Student: A target leucine, touched by two binder helices, sits at the heart of this site. The target is a phage head morphogenesis domain-containing protein from Bacteroidales: MNKRHYEHTLPNIRGSLSNTYKVLRDIFYRTFDVKTEIDEDLFLATVRTFGRAAEEGFGQSDNDRLEEVFLEQIRDNLDVFSAFRTHRMQNDIASQLLDEKGKLKPFSRFQEDVQAIIGTYNTAWLETEYDTAVLRARQAADWKLFDRDADILPNLRWLPTTSAEPDPVHAQFWGIDLTLPKGHGFWKSHRPGDRWNCKCSLEQTDDKPTPGYDVPLSDYRPSPGLDNNPEEDGKLFSDTHPYIAHAYPSAEKTVRDFMERRKK

The starting minibinder has 80 residues: REKEDRDLAKIEEIEEILEEIYDTVKNYSKEEVEEFIKSEEGQRHFKKLKELISSLEDPGARKMIAIDVILRLGMILFGR

In silico complex, binder last:
Amino acid sequence: MNKRHYEHTLPNIRGSLSNTYKVLRDIFYRTFDVKTEIDEDLFLATVRTFGRAAEEGFGQSDNDRLEEVFLEQIRDNLDVFSAFRTHRMQNDIASQLLDEKGKLKPFSRFQEDVQAIIGTYNTAWLETEYDTAVLRARQAADWKLFDRDADILPNLRWLPTTSAEPDPVHAQFWGIDLTLPKGHGFWKSHRPGDRWNCKCSLEQTDDKPTPGYDVPLSDYRPSPGLDNNPEEDGKLFSDTHPYIAHAYPSAEKTVRDFMERRKK
Amino acid sequence: REKEDRDLAKIEEIEEILEEIYDTVKNYSKEEVEEFIKSEEGQRHFKKLKELISSLEDPGARKMIAIDVILRLGMILFGR
């Protein structure tokens, strides 16, 4: 039986069409400074979308006892990530204001030239970011759950992806039913969710671990922004993500100031 | 700026119609979606969307919104 799965992508990751148009208008008429301000409506839509992704991911785990400190850390991380994302989107859009002679484009040409940028942020990247946040939230909740039964089920097995387009890097692990103790050093730098669009999972087992000589040697690195373990630091997206690590020069101050104003 | 404010209101209405379509079809089978597309209800929504897009005063808005609506309808009706 075939099921359509468009619901989890569209209602949760659909960029606001009206908020996007409002921001384009405000950038064009310069009533909004993209370098020193963050559009609050676009930010809120973004952070709510990733908040739903985290809730969906936590709901996929059997862990029913996530600590409030952890949940607060995740929310704070999503606020910061969403602010940097919004700031970058605004400045990418603003980069299209001037023509090759340095003159302001007509509004209709500006709108046409930013179509690819809008499509990237409101559809392509948002879908990937959402789906990855869901998996990473689930994995973090599962990891915390595994601590409870570790004395009976001490090992973790890498289960196959549910993706129609399997990642060949991860396939080397689930392809051999890779099974290692939860405390094994392999897990520090190799887990489901350390690459974009991963759909893999882990399960607890008392099955014997994979012998050391059969463990694949891998020199791959986690994707930037996914190189941490969220159960340890409360970050679904780390500071190595390009929205943060390669932000526009004014971004860090602008995000900090924006977050401080929101606390009041 | 008055022109852009009028277009913004129309874009908000377009977004509302897209949400109504999604809410209607989100649990439909492929066959039920095909029936919805042919139905009086479906055709009424598509006609209204076409009218709103055509009524946008800014030519750049018409192009941008038309493309975006087509992409969103594709995701709503057929999934990707």

Tutor: That leucine is Leu17. All structures and binding outcomes here are computed, not measured. Each candidate is made from and compared with the template, the best design so far.

Student: Tell me what I11F does to predicted affinity.

Tutor: Lowers it. Binder Ile11, in helix 1, rests against target Leu17, Ser18 and Tyr21. The candidate has no reliable pose, so crowding by the ring is only an inference.

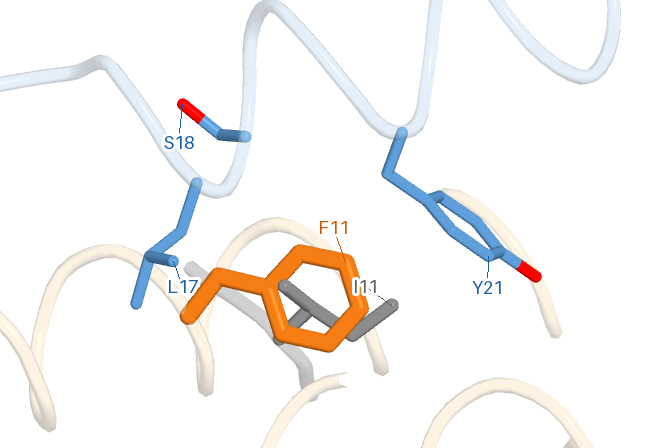
I11F, with the old side chain gray, the new one orange, and target Leu17, Ser18 and Tyr21 blue. Throughout, dashed lines are the polar contacts of just the one model drawn; some don't hold up in repeat predictions, and the text doesn't count them.

Student: Might K63L/M75E/L77Y be expected to bind more poorly?

Tutor: Yes, poorer binding is expected. Of these helix 4 residues, only Met75 steadily touches the target, at Glu127. A glutamate there could be repelled, but the new pose is uncertain and no substitution can be singled out.

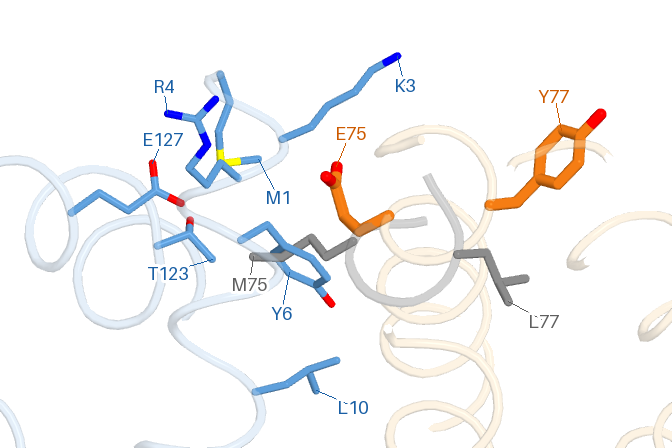
M75E and L77Y, with target residues including Leu10, Thr123 and Glu127.

Student: I only have budget for improved binding. Does R1D/I11L/A61H qualify?

Tutor: It doesn't; predicted binding goes down. In the template, Arg1 forms a salt bridge with target Asp26, Ile11 meets target Leu17, and Ala61's backbone hydrogen-bonds to target Gln111. Without a dependable new pose, the cause stays open.

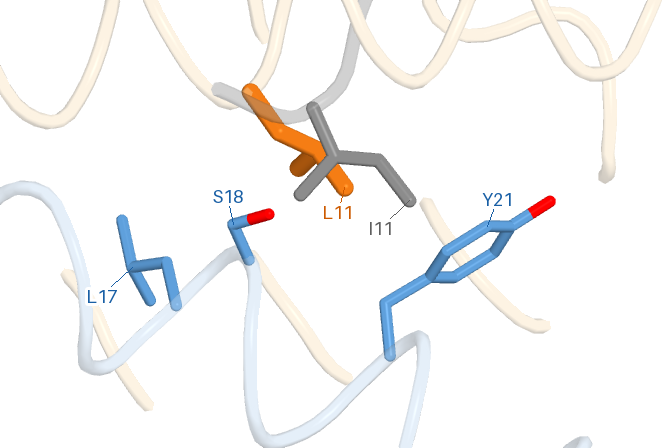
I11L beside target Leu17, Ser18 and Tyr21.

Student: Is E15M predicted to be the better binder?

Tutor: No, predicted worse. Binder Glu15, in helix 1, hydrogen-bonds to the backbone of target Leu17 and Ser18, and to the serine's side chain. Methionine lacks the carboxylate for this, a likely cause, though its placement is uncertain.

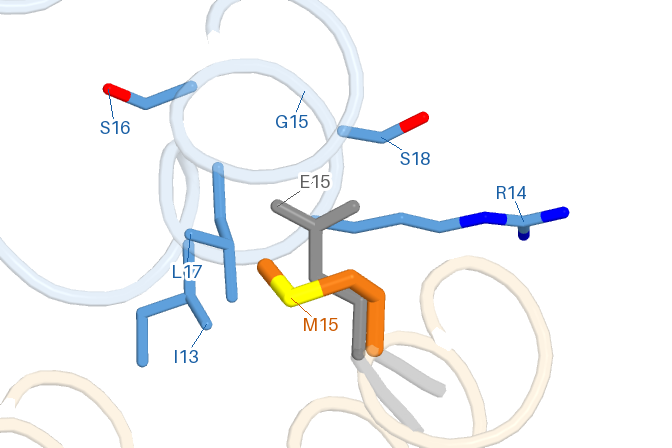
E15M beside target Ile13 through Ser18.

Student: Would E15Y bind any differently from the template?

Tutor: Yes, more weakly, by prediction. Again no trustworthy pose emerges. Tyrosine can hydrogen-bond, but its bulky ring probably cannot put an oxygen where the carboxylate sits.

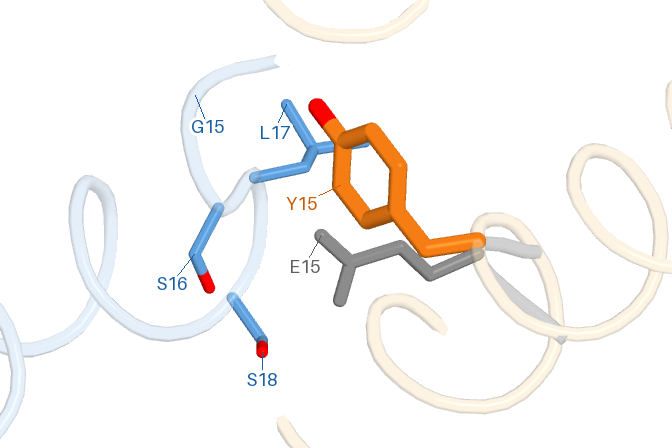
E15Y laid onto the earlier design's pose, beside target Gly15 through Ser18.

Student: What does L8S do to modelled affinity?

Tutor: Lowers it. Binder Leu8, in helix 1, lies against target Ser18 and Tyr21. Small, polar serine plausibly gives up that packing, although the candidate cannot be placed with confidence.

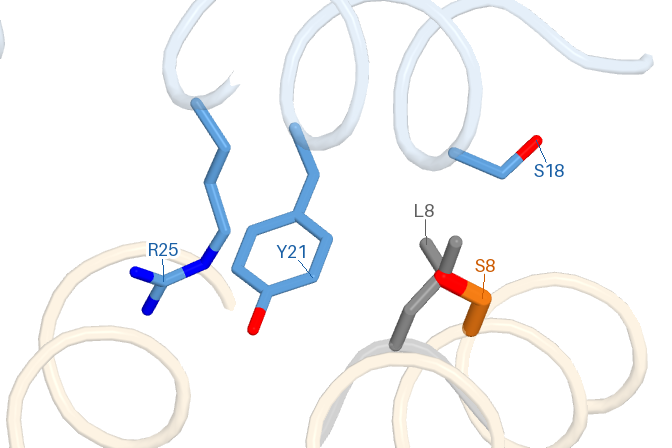
L8S beside target Ser18, Tyr21 and Arg25.

Student: Might L77M bind more poorly?

Tutor: No; predicted binding is similar. Neither side chain at this helix 4 position keeps contact with the target. The starting design remains the template.

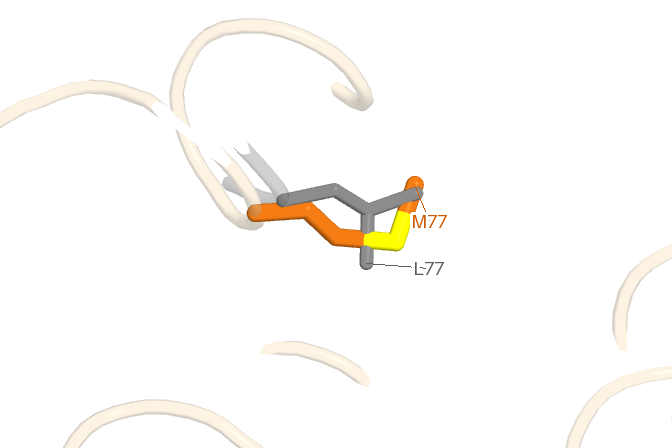
L77M, with the old binder laid onto the new pose and no target residue close enough to draw.

Student: Does E15D qualify for my budget?

Tutor: It qualifies; predicted binding goes up, and it becomes the template. Binder Asp15 keeps the hydrogen bonds to target Leu17 and Ser18 and also touches Ser16. Elsewhere, binder Asp58 meets target Ser108, while binder Arg1 loses its salt bridge. Backbone amides at a helix's start welcome a carboxylate, and the shorter acid may fit more snugly.

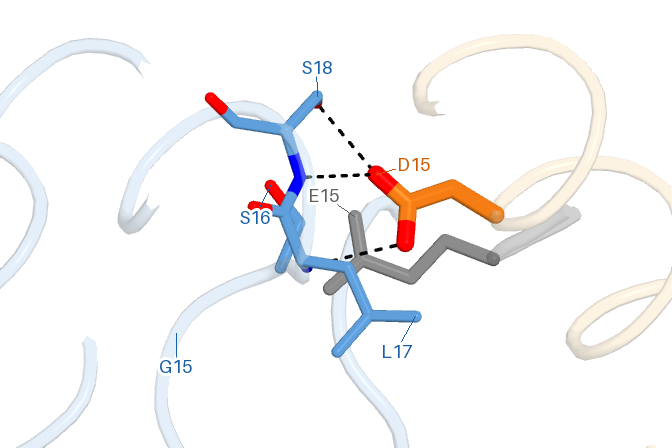
E15D beside target Gly15, Ser16, Leu17 and Ser18.

Student: Is I76L predicted to be the better binder?

Tutor: Yes, predicted far better, and it is carried forward. Both side chains at this helix 4 position touch target Leu10, but the pose shifts. Binder Glu4 gains a salt bridge to target Arg25, binder Leu18 reaches target Leu17, and binder Glu19 hydrogen-bonds to target Asn12, while binder Arg72 leaves Leu17. Leucine's different branching may let the whole interface settle.

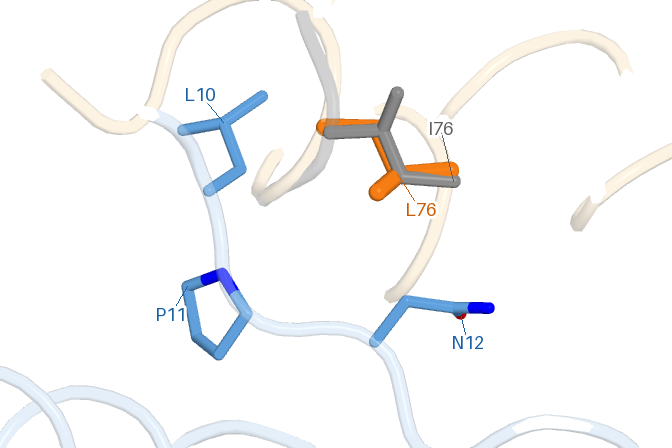
I76L, with the old binder laid onto the new pose, beside target Leu10, Pro11 and Asn12.

Student: Would D7E bind any differently from this template?

Tutor: Yes, far more weakly in the prediction. Either acid, on helix 1, only grazes target Tyr21. Contacts rearrange elsewhere, with binder Leu18 leaving target Leu17, but they don't explain so large a drop.

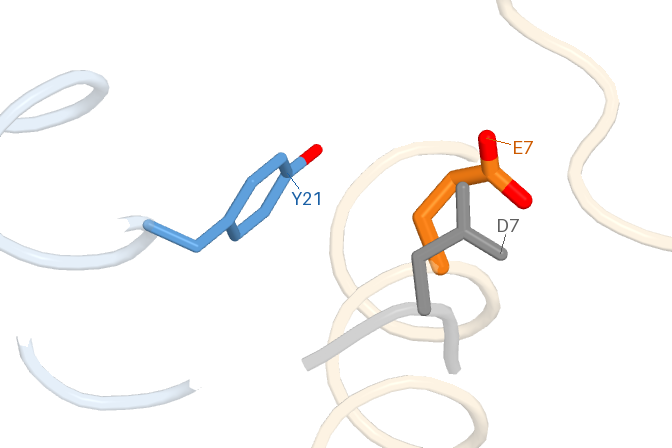
D7E beside target Tyr21.

Student: Tell me what E19K does to computed affinity.

Tutor: Lowers it sharply. Binder Glu19, in helix 1, hydrogen-bonds to target Asn12 and lies against Arg14; lysine holds neither contact. A positive charge is probably unwelcome beside that arginine.

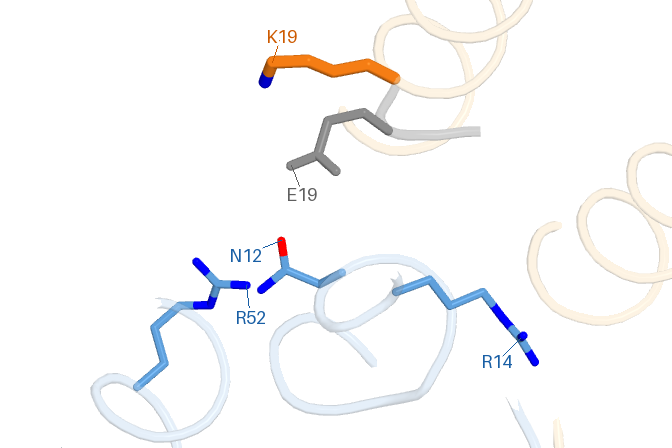
E19K with target Asn12, Arg14 and Arg52.

Student: Might E4D/D5S/P59D bind more poorly?

Tutor: Yes, far poorer binding is expected. In helix 1, Glu4 and Asp5 both form salt bridges with target Arg25, and Glu4 also hydrogen-bonds to target Tyr29 and touches Phe107. Binder Asp4 merely touches Arg25, and Ser5 has no lasting contact. Binder position 59 loses its light brush with target Ser108. The lost bridges are plausible causes, but no substitution is isolated.

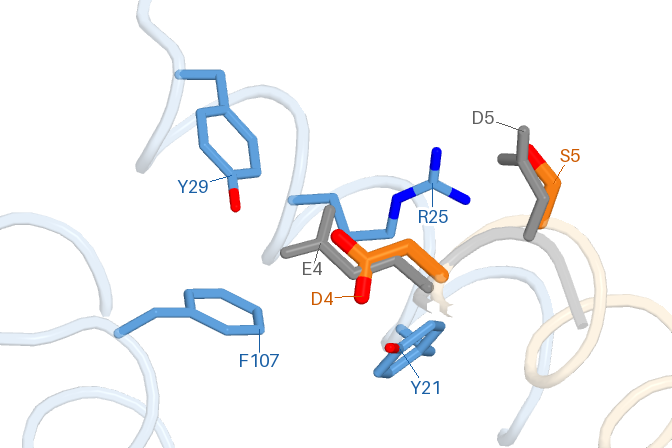
E4D and D5S with target Tyr21, Arg25, Tyr29 and Phe107.

Student: Does G60Q earn a place in my budget?

Tutor: It doesn't; predicted binding falls steeply. Binder Gly60, early in helix 4, hydrogen-bonds through its backbone to target Ser108. Glutamine rests against target Ser108 and Gln111, but that bond disappears, as does binder Asp58's bond to Ser108. A side chain may obstruct the close approach.

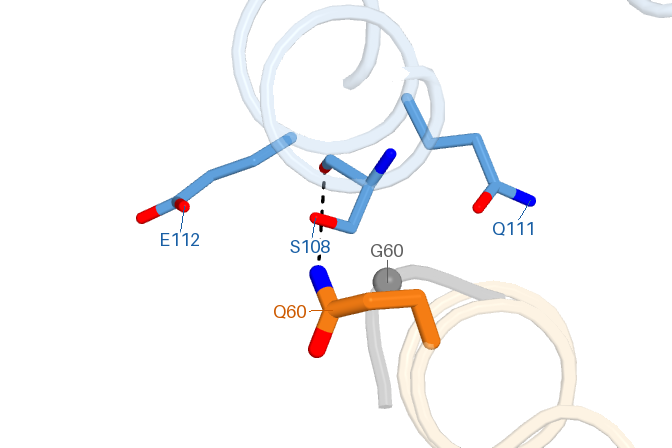
G60Q beside target Ser108, Gln111 and Glu112.

Student: Is Y22M predicted to be the better binder?

Tutor: No, predicted comparable, so tyrosine stays. This helix 1 position trades packing against target Leu10 and Asn12 for Pro11, suggesting some tolerance.

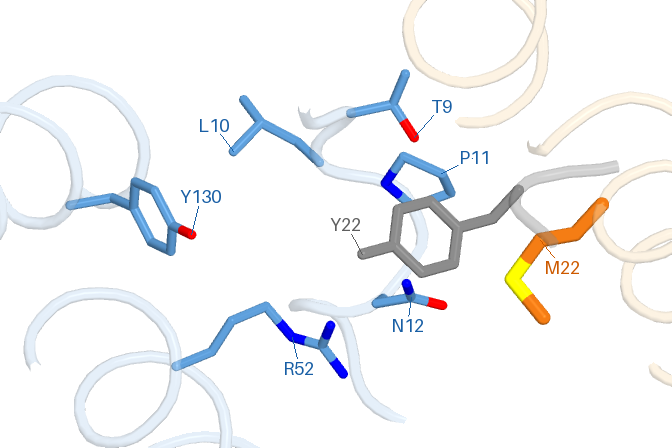
Y22M with target residues including Leu10, Pro11 and Asn12.

Student: Would R1S bind any differently from the template?

Tutor: Yes, it is predicted to bind more strongly, and becomes the template. Arg1, at the binder's tip, touches target Tyr29 but sits near the positive Arg25. Serine only brushes Arg25, so it probably relieves repulsion. Binder Tyr22 also gains a hydrogen bond to target Leu10's backbone.

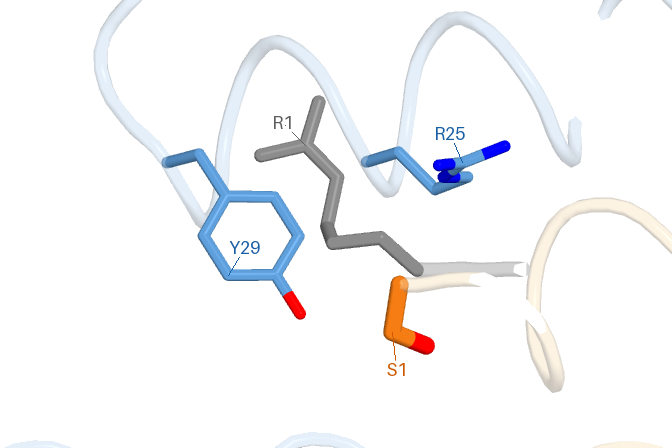
R1S beside target Arg25 and Tyr29.

Student: Might E19D be expected to bind more poorly?

Tutor: No; similar binding is expected, and the template stays. Binder Asp19 still touches target Arg14, but lacks glutamate's salt bridge to it and hydrogen bond to target Asn12. Given the lysine result, charge may matter more here than those particular bonds.

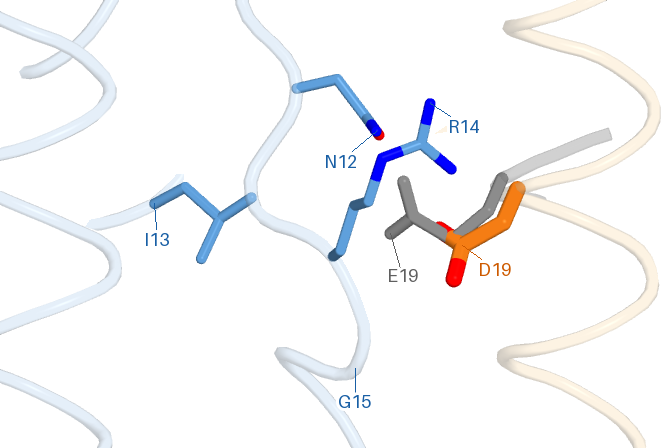
E19D beside target Asn12, Ile13, Arg14 and Gly15.

Student: On the same budget, does E19D/P59V/I67Y qualify?

Tutor: It qualifies; predicted binding goes up, and all three are kept. In helix 4, Tyr67 retains isoleucine's contact with target Gln115 and adds Ala116, while Val59, like proline, only skims target Ser108. Binder Asp19 again just touches target Arg14. Elsewhere, binder Lys63 gains a salt bridge to target Glu112, and binder Leu71 and Met75 reach target Gly119 and Ile13, respectively. Since E19D alone changes little, the gain probably involves P59V, I67Y or both.

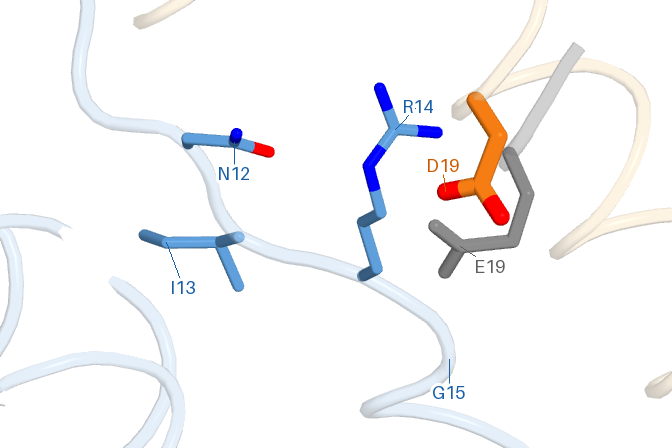
E19D in the combined candidate, beside target Asn12 through Gly15.

Student: Which design ranks highest overall?

Tutor: The one carrying R1S/E15D/E19D/P59V/I67Y/I76L, predicted to bind far better than the start, with a confidently modelled interface: SEKEDRDLAKIEEIDEILDEIYDTVKNYSKEEVEEFIKSEEGQRHFKKLKELISSLEDVGARKMIAYDVILRLGMLLFGR

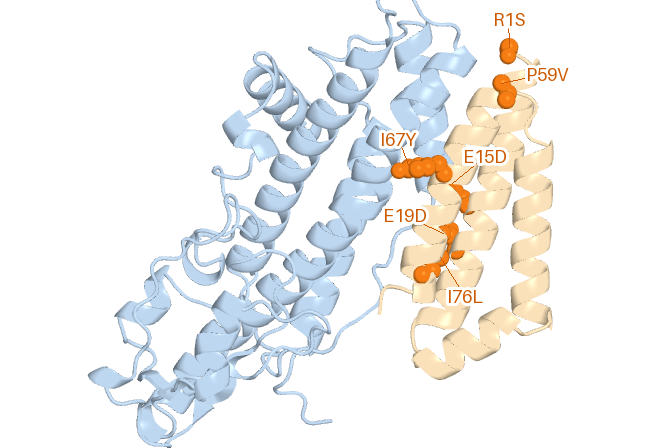
The final complex, with the target pale blue, the binder pale orange, and side chains that differ from the start as orange spheres.

Student: What does this target want from a binder?

Tutor: Along binder helix 1, the predictions favor well-placed acids: Glu4 and Asp5 facing target Arg25, Asp15 at the backbone of target Leu17 and Ser18, and either acid at 19 beside target Arg14. Between them, binder Leu8 and Ile11 supply aliphatic packing around target Tyr21.

Along helix 4, they favor glycine at 60 against target Ser108 and leucine at 76 against target Leu10. Binder Met64, Tyr67, Leu71 and Met75 line the target surface between, though their individual contributions are unresolved.

They disfavor positive charge at binder positions 1 and 19, methionine or tyrosine at 15, phenylalanine at 11, serine at 8, glutamine at 60 and, for unclear reasons, glutamate at 7. Even with charge unchanged, side-chain length and branching can move predicted binding a long way.